The starting design was an antibody Fv set against a largely helical face of an immunity protein from Enterobacterales.

Target sequence: MINFKEMIERESVENILLYLAPLRSFPDIDNMFVRYKFEIIEKGLLYPAYANLLKGGMFIEDEKGHTRKGPNWKEPEFVTKKKYGIE

Starting design: VH: QVQLVESGGGVVQPGRSLRLSCAASGFTLSDDLMHWVRQAPGKGLEWVAIINLDSGGTYYADSVKGRFTISRDNSKNTLHLQMNSLRAEDTAIYYCARDSDEFFEDHFSIAMDVWGQGTTVTVSS VL: QSVLTQPPSVSEAPRQRVTISCSGSSSNIGNTNVNWYQQFPGKAPKLLIYYNNKRPSGVSDRFSGSKSGTSASLAISGLQSEDEAYYYCAALPMNKIETVFGGGTKLTVL

Predicted starting complex, target first:
Amino acid sequence: MINFKEMIERESVENILLYLAPLRSFPDIDNMFVRYKFEIIEKGLLYPAYANLLKGGMFIEDEKGHTRKGPNWKEPEFVTKKKYGIE
Amino acid sequence: QVQLVESGGGVVQPGRSLRLSCAASGFTLSDDLMHWVRQAPGKGLEWVAIINLDSGGTYYADSVKGRFTISRDNSKNTLHLQMNSLRAEDTAIYYCARDSDEFFEDHFSIAMDVWGQGTTVTVSS
Amino acid sequence: QSVLTQPPSVSEAPRQRVTISCSGSSSNIGNTNVNWYQQFPGKAPKLLIYYNNKRPSGVSDRFSGSKSGTSASLAISGLQSEDEAYYYCAALPMNKIETVFGGGTKLTVL
């Protein structure tokens, strides 16, 4: 079972997006931040972080607008190390 | 059994203050998002305030910002709403409500899964 | 004024089906998920539907929710007299902390 509370509290917005944006819709990710770290949403920091990663080639968007891993995407270290109950 | 019970409502004059309490049982209040929602007589629901888990980041509706303060006392498992500079338009039933990821068994849903019975605040001269 | 628009009242005969609408915009329903609350007179609201179409444990499958574009609907089939209540849609728009409610719909079972 993944400890999303601890993950979202401890990891940068950018690293969380590298993990979650290919797996979940943007509204779902927004809601996770509302629950676990809502100052990110209050201060409008989520979309600018996503936009920078998209511009940097970490993500691409498919024809339906869904986020996919881009040519410069790299697995964040917390995922590689299987932190927070990630398998 | 999960339960929320509000108290502290009453009749007060405009400009006065009132402090509402919400006692939680069957869960640890600091583990969840907690809301205050009010309902004026004969009207619909109006969201008032939210407090975040643990250290308690807070956010307020524009209509109450600067006058109301949401807070939590973890030792007593209670939620509070301090209401200052009360106005006639603050007259309402005030509900506390829980928003828990454990109830939904997902981390994507935001909804108020448990509500108290409400406490009535009347502001009249 | 409610950000989300609901009809003030709807009515239908017992055993029939009724739909309650909730109209918003691209800045709320169009970018997030919708919840529905049931409220009997003199009682607290109760969560009926969340995440557009999911039912909490203990809510009858006669209740269903859907969302399309900038609108959401609550459908109630097999209407019973105990379904008479107020029904509220709600949403937490993306990039916002504040939950917005519809104005509420009074359901009468004739």
């Amino acid at each position: 079972m993944i400890n999303f509370k601890e993950m979202i509290e401890r990891e940068s917005v950018e690293n969380i997006l590298l993990y979650l944006a290919p797996l979940r819709s943007f509204p779902d990710i927004d809601n996770m931040f509302v629950r676990y770290k809502f100052e990110i949403i209050e201060k409008g920091l989520l979309y600018p972080a996503y936009a920078n990663l998209l511009k940097g080639g970490m993500f691409i968007e498919d024809e339906k607008g869904h986020t996919r891993k881009g040519p410069n995407w790299k697995e964040p270290e917390f995922v590689t190390k299987k932190k927070y109950g990630i398998e | 059994q999960v339960q929320l019970v509000e108290s502290g409502g009453g009749v007060v004059q405009p400009g006065r203050s009132l402090r509402l309490s919400c006692a939680a049982s069957g869960f640890t209040l600091s583990d969840d998002l907690m809301h205050w929602v009010r309902q004026a007589p004969g009207k619909g629901l109006e969201w008032v305030a939210i407090i975040n888990l643990d250290s308690g980041g807070t956010y307020y509706a524009d209509s109450v910002k600067g006058r109301f303060t949401i807070s939590r006392d973890n030792s007593k498992n209670t939620l509070h709403l301090q209401m200052n500079s009360l106005r006639a338009e603050d007259t309402a039933i005030y509900y506390c409500a829980r928003d828990s990821d454990e109830f939904f068994e997902d981390h994507f849903s935001i909804a108020m899964d448990v509500w108290g019975q409400g406490t009535t605040v009347t502001v009249s001269s | 004024q409610s950000v989300l628009t609901q009809p003030p009242s709807v009515s239908e005969a017992p055993r029939q089906r009724v739909t309650i609408s909730c109209s918003g915009s691209s800045s709320n329903i169009g970018n997030t998920n919708v919840n529905w609350y049931q409220q009997f007179p003199g009682k607290a609201p109760k969560l009926l539907i969340y995440y557009n179409n999911k039912r909490p444990s203990g809510v009858s499958d006669r209740f269903s929710g859907s969302k399309s574009g900038t609108s959401a609907s609550l459908a109630i089939s097999g209407l019973q007299s105990e379904d008479e209540a107020y029904y509220y849609c709600a949403a937490l728009p993306m990039n916002k902390i504040e939950t917005v409610f519809g104005g509420g719909t009074k359901l009468t079972v004739l």

No binding was measured here; every structure and outcome was predicted. Binder residues carry H: or L: for the heavy or light chain, numbered sequentially along each, and target residues have no prefix.

The heavy chain surrounded R35, with H:D99 forming a salt bridge, H:S109 a backbone hydrogen bond, and H:L33, H:L53, H:D101 and H:I110 lying against it. CDR-H2 and L:I97 met F38, while the light chain also covered F26 through D30.

H:I110V, in CDR-H3, was expected to weaken binding greatly. Isoleucine had touched N31, V34 and R35, whereas valine, one carbon shorter, reached only N31. That reach probably mattered, and the starting design remained the current lead.

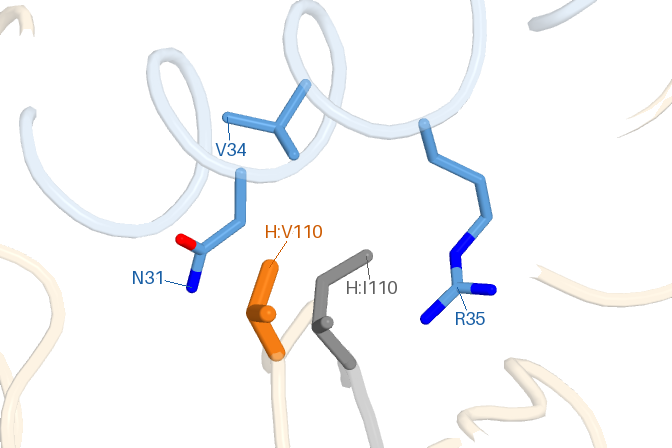
H:I110V beside N31, V34 and R35, with the old side chain gray, the new one orange and target residues blue. Only one of the repeated predictions is pictured each time, with dashes for its possible hydrogen bonds; a bond that most other predictions lack is treated as absent in the text.

For H:S100G/H:F108Y/L:L92Y, the prediction was much looser binding. The tyrosine at H:108 gained a hydrogen bond to R35 but left R24, and its backbone bond moved from N31 to D28. The other two positions kept their contacts, while H:S109 and H:I110 lost theirs with R35. The loop may have shifted, though no single edit could be blamed.

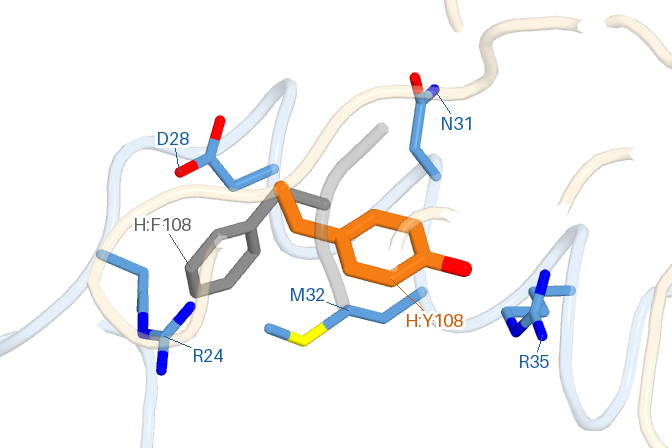
H:F108Y among R24, D28, N31, M32 and R35.

Carrying H:L33S/H:D54Y/H:Y59F, the binder was predicted to be severely impaired. It had no reliable placement, so new contacts could not be read. The edits removed a leucine from beside R35, the charge that paired with K5, and the hydroxyl of a tyrosine resting on E42.

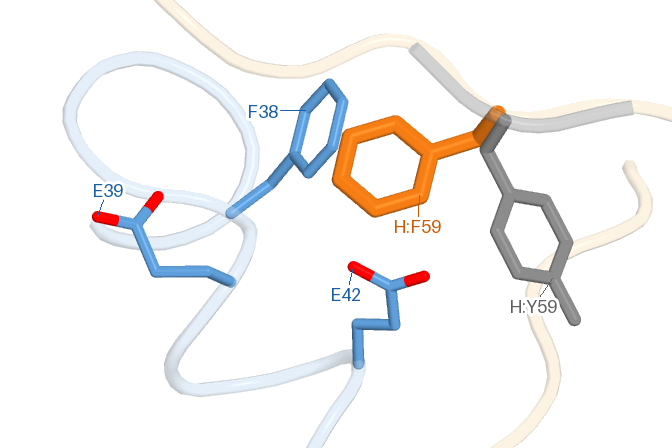
H:Y59F overlaid on the earlier pose, near F38, E39 and E42.

The H:L33F/H:D99N/H:I110V mutant engaged the target far less strongly than the current lead in the model, and its position was uncertain. All three original residues had touched R35. Asparagine could not preserve the salt bridge, but the valine, already damaging alone, might have sufficed.

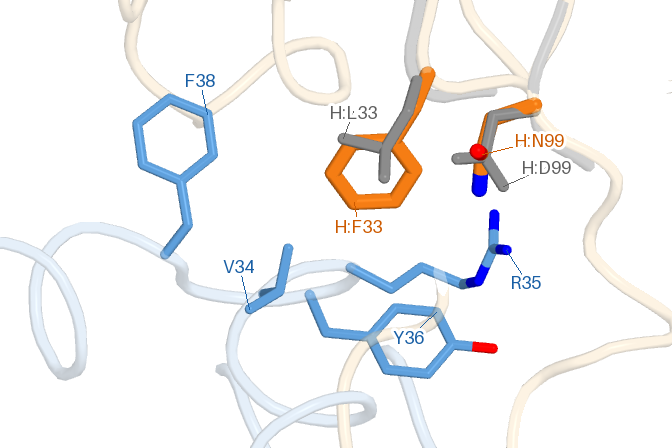
H:L33F/H:D99N overlaid on the earlier pose, near V34, R35, Y36 and F38.

The L:Y51R mutant was predicted to bind about as well as the current lead and was not kept. This CDR-L2 tyrosine had lain against D28 and hydrogen bonded to it. Arginine formed a salt bridge instead, apparently an even exchange.

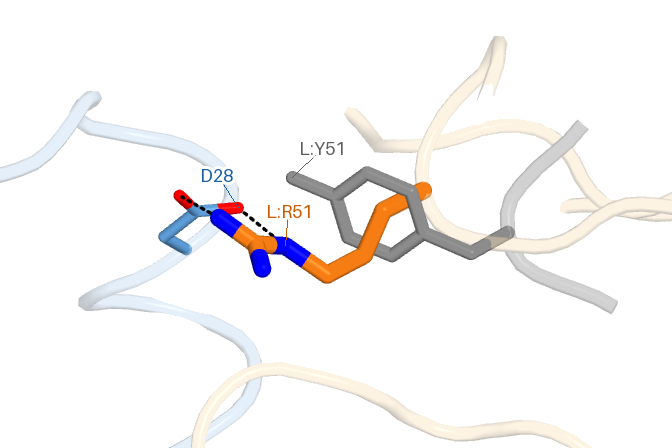
L:Y51R beside D28.

H:L53F/H:I110E/L:N95Y was expected to weaken binding sharply, and no dependable arrangement emerged. The leucine had fitted against K5, R35 and Y36, and the asparagine had made a backbone bond to D30. Both became bulkier, while H:110 acquired a charge that plausibly suited its nonpolar neighbour V34 poorly.

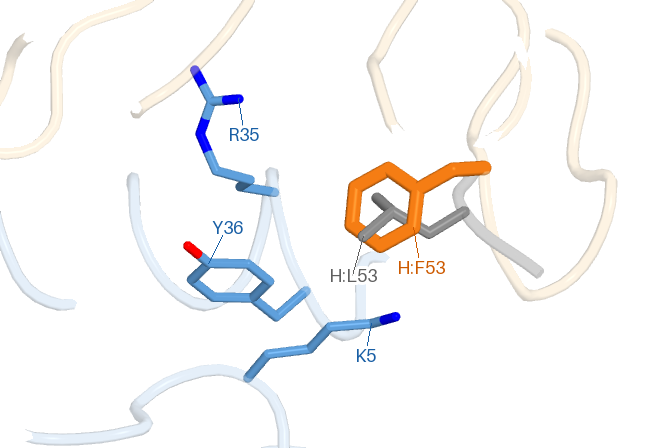
H:L53F near K5, R35 and Y36.

With L:I97L, in CDR-L3, the prediction was tighter binding. Leucine kept the isoleucine's contacts with F38, I41 and E42 and added V34. Moving the branch outward along the side chain seemingly fitted this mostly hydrophobic patch better. This mutant became the current lead.

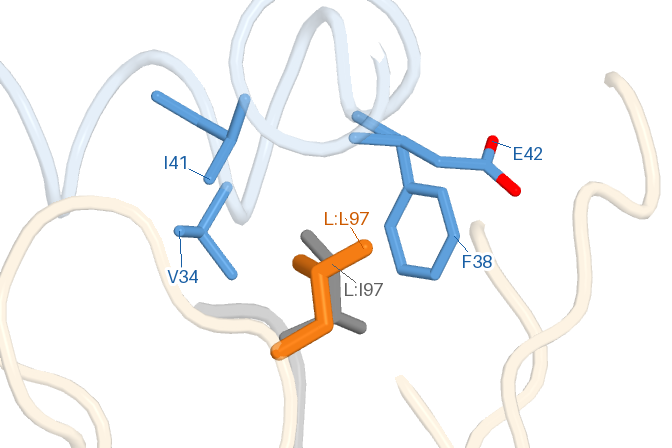
L:I97L among V34, F38, I41 and E42.

Carrying H:N52R/H:Y59F/H:D99F, the binder was heavily impaired in predicted binding. The arginine stayed on F38 and added a salt bridge to E39, but H:F59 only grazed F38. H:F99 lost both the salt bridge and the backbone bond to R35, and H:S109 let go too. Disruption around R35 probably outweighed the new charge pair.

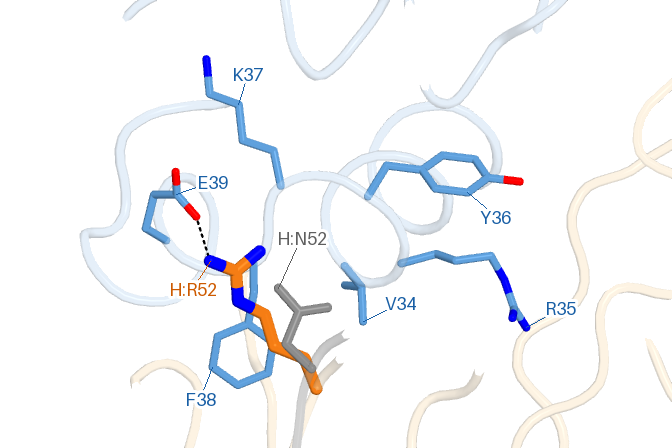
H:N52R near the target stretch from V34 to E39.

The H:D99R/H:H107L/L:L97E mutant engaged the target far more weakly in the model, without a trustworthy placement. It put positive charge where aspartate had paired with R35, and negative charge at the hydrophobic patch beside E42. It also removed a histidine that had hydrogen bonded to Y36 in the starting design. Any of these could have hurt.

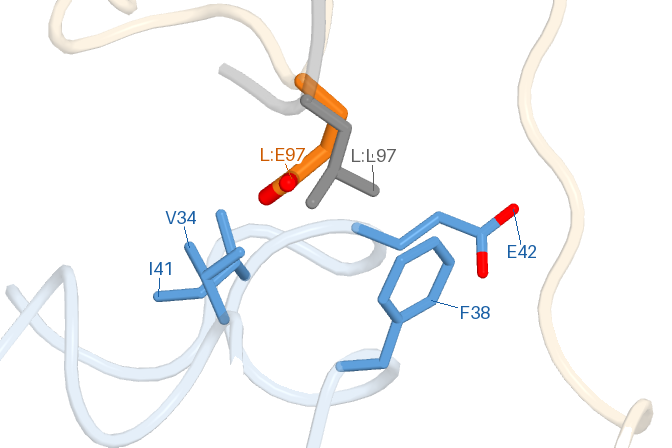
L:L97E overlaid on the earlier pose, near V34, F38, I41 and E42.

The H:N52S/L:N31S/L:M94L mutant was predicted to bind about as well and was set aside. Each replacement behaved like its predecessor: H:S52 met F38, L:S31 just brushed P27, and L:L94 covered F26, P27 and D30. The H:D54 salt bridge to K5 disappeared, suggesting it was dispensable.

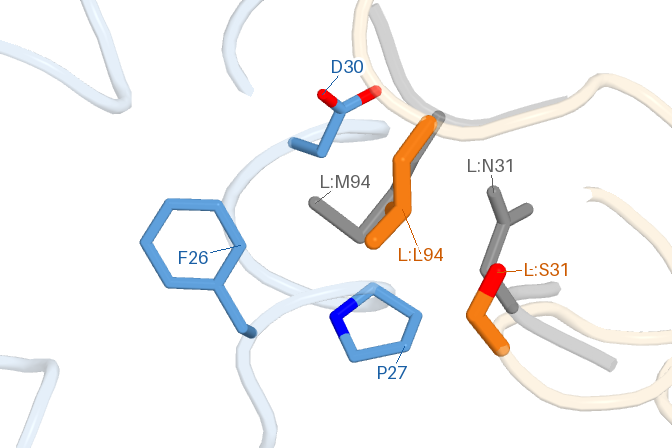
L:M94L/L:N31S near F26, P27 and D30.

H:L33I/H:D101Y/H:S109L was expected to weaken binding drastically. All three positions had bordered R35, and the aspartate had also hydrogen bonded to Y36. Two larger side chains may have crowded the site, but the complex was too uncertain to show this.

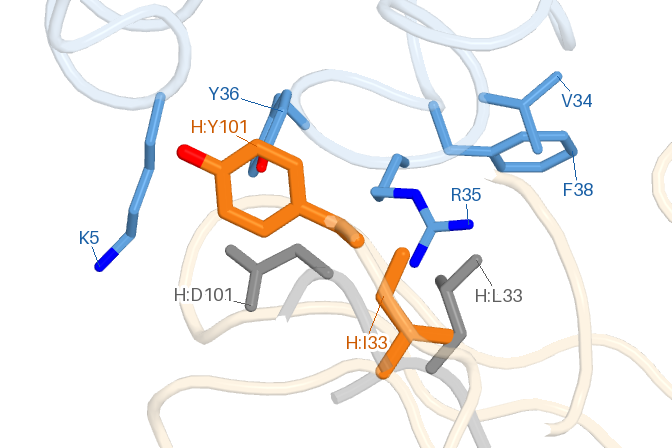
H:D101Y/H:L33I near K5, V34, R35, Y36 and F38.

For H:F103W, predicted binding was essentially level with the current lead. Neither ring made lasting contact with the target, which probably explains the indifference of this CDR-H3 position. H:S100 gained a backbone bond to R35 without evident benefit, and the edit was not retained.

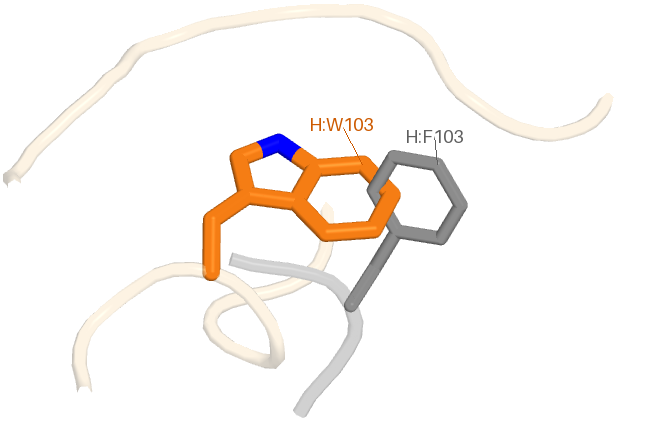
H:F103W, with the old binder overlaid on the new pose and no target residue near enough to draw.

Carrying H:D99G/H:F108Y/H:I110L, the binder was predicted to be greatly impaired and could not be placed with confidence. Glycine removed the charge facing R35, while the other edits altered two residues that had met N31. Their separate costs remained unknown.

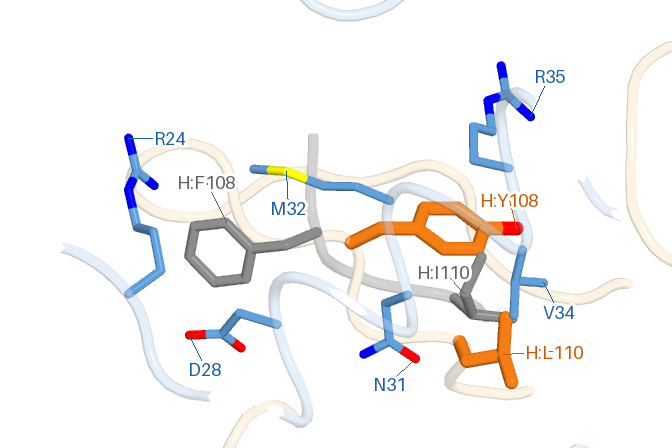
H:F108Y/H:I110L near R24, D28, N31, M32, V34 and R35.

The L:L92R mutant engaged the modelled target about as strongly as the current lead, which stayed in place. Arginine preserved the leucine's contact with V34 and added a salt bridge to D30 and a hydrogen bond to N31, while H:Y59 left E42. The cost of stripping water from charged groups may have offset the new bonds.

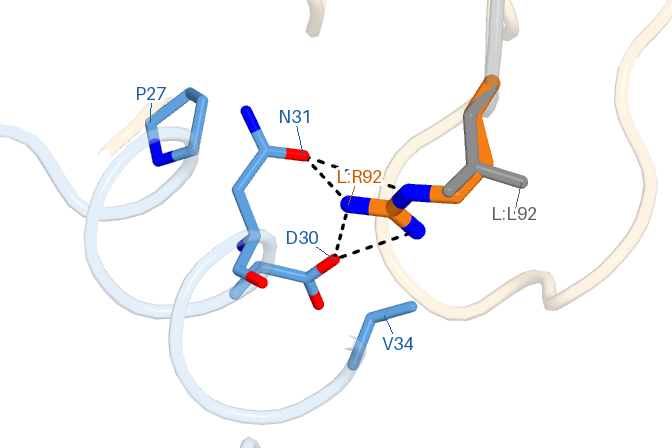
L:L92R near P27, D30, N31 and V34.

The H:D99H/H:F108V/H:I110V mutant was predicted to bind much worse, with no credible pose. It gave up the acid facing R35, replaced the ring against M32 with a small side chain, and repeated the unfavorable shortening at H:110. CDR-H3 had probably lost too much of its grip.

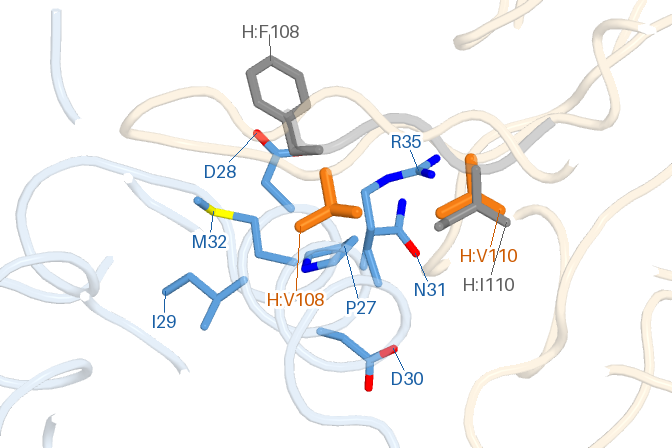
H:F108V/H:I110V overlaid on the earlier pose, near P27 through M32 and R35.

H:N52S/L:L92R/L:N95F was expected to improve binding. The serine stayed on F38, and the arginine again engaged D30, N31 and V34. Phenylalanine kept the backbone bond to D30 and added contacts with F26 and Y47, while the H:D54–K5, H:Y59–E42 and H:I110–R35 contacts lapsed. Since the first two edits had appeared in neutral mutants, the new ring was a plausible contributor, though it was never tried alone. All three were carried into the new current lead.

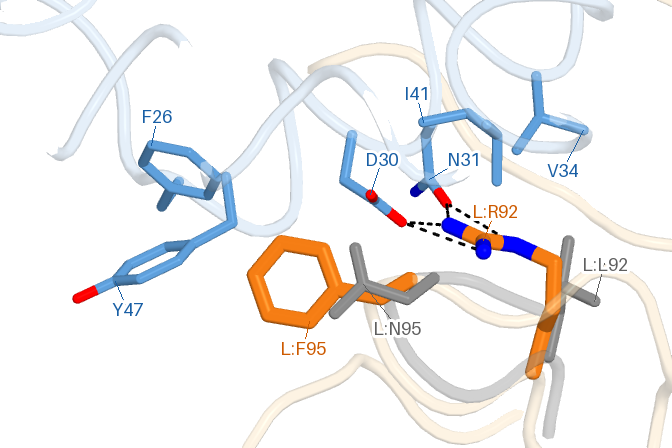
L:N95F/L:L92R near F26, D30, N31, V34, I41 and Y47.

With H:S52T/L:Y51Q/L:F95L, the prediction was far looser binding. Threonine still met F38. Glutamine kept a hydrogen bond to D28 but lost the tyrosine's close packing, and leucine exchanged F26 for L46 while retaining Y47 and the bond to D30. Losing two rings may have outweighed gains elsewhere, including a salt bridge from H:D106 to R24.

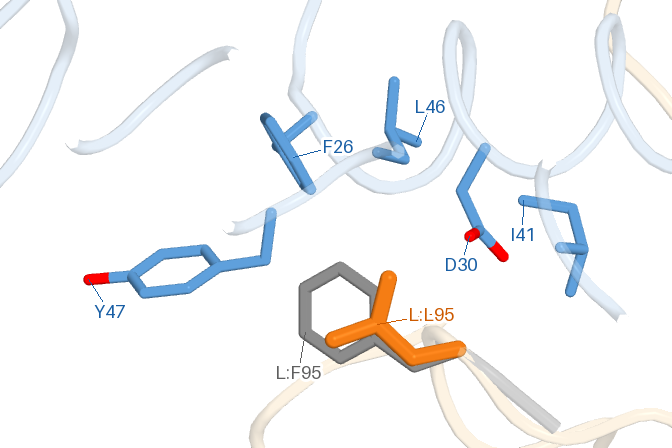
L:F95L near F26, D30, I41, L46 and Y47.

The best design overall carried H:N52S/L:L92R/L:N95F/L:I97L. It was predicted to bind better than the start, with a confidently modelled interface.

Final design: VH: QVQLVESGGGVVQPGRSLRLSCAASGFTLSDDLMHWVRQAPGKGLEWVAIISLDSGGTYYADSVKGRFTISRDNSKNTLHLQMNSLRAEDTAIYYCARDSDEFFEDHFSIAMDVWGQGTTVTVSS VL: QSVLTQPPSVSEAPRQRVTISCSGSSSNIGNTNVNWYQQFPGKAPKLLIYYNNKRPSGVSDRFSGSKSGTSASLAISGLQSEDEAYYYCAARPMFKLETVFGGGTKLTVL

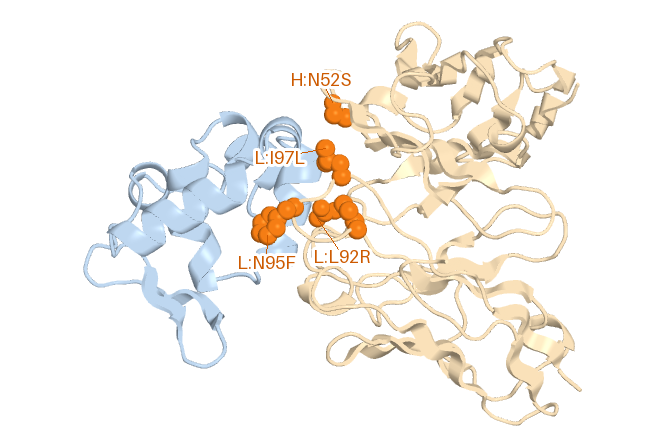
The final complex, with the target pale blue, the binder pale orange and side chains differing from the start as orange spheres.

Taken together, the predictions favored preserving the heavy chain's enclosure of R35: an acid at H:99, leucines at H:33 and H:53, aspartate at H:101 and serine at H:109. They also favored keeping H:F108 against M32, although all of these positions were changed only in combinations. The evidence was more direct for isoleucine over valine at H:110, next to N31 and V34, and for leucine at L:97, against V34, F38 and I41.

Along the light chain, the favored design placed phenylalanine at L:95 against F26 and Y47, with arginine at L:92 facing D30. D28 accepted either tyrosine or arginine at L:51, and a small polar residue served at H:52 beside F38. The predictions argued against shortening H:110, disturbing the residues around R35, or counting on an added salt bridge alone. Improvement came with fuller coverage of the target's hydrophobic surface while the R35 salt bridge stayed intact.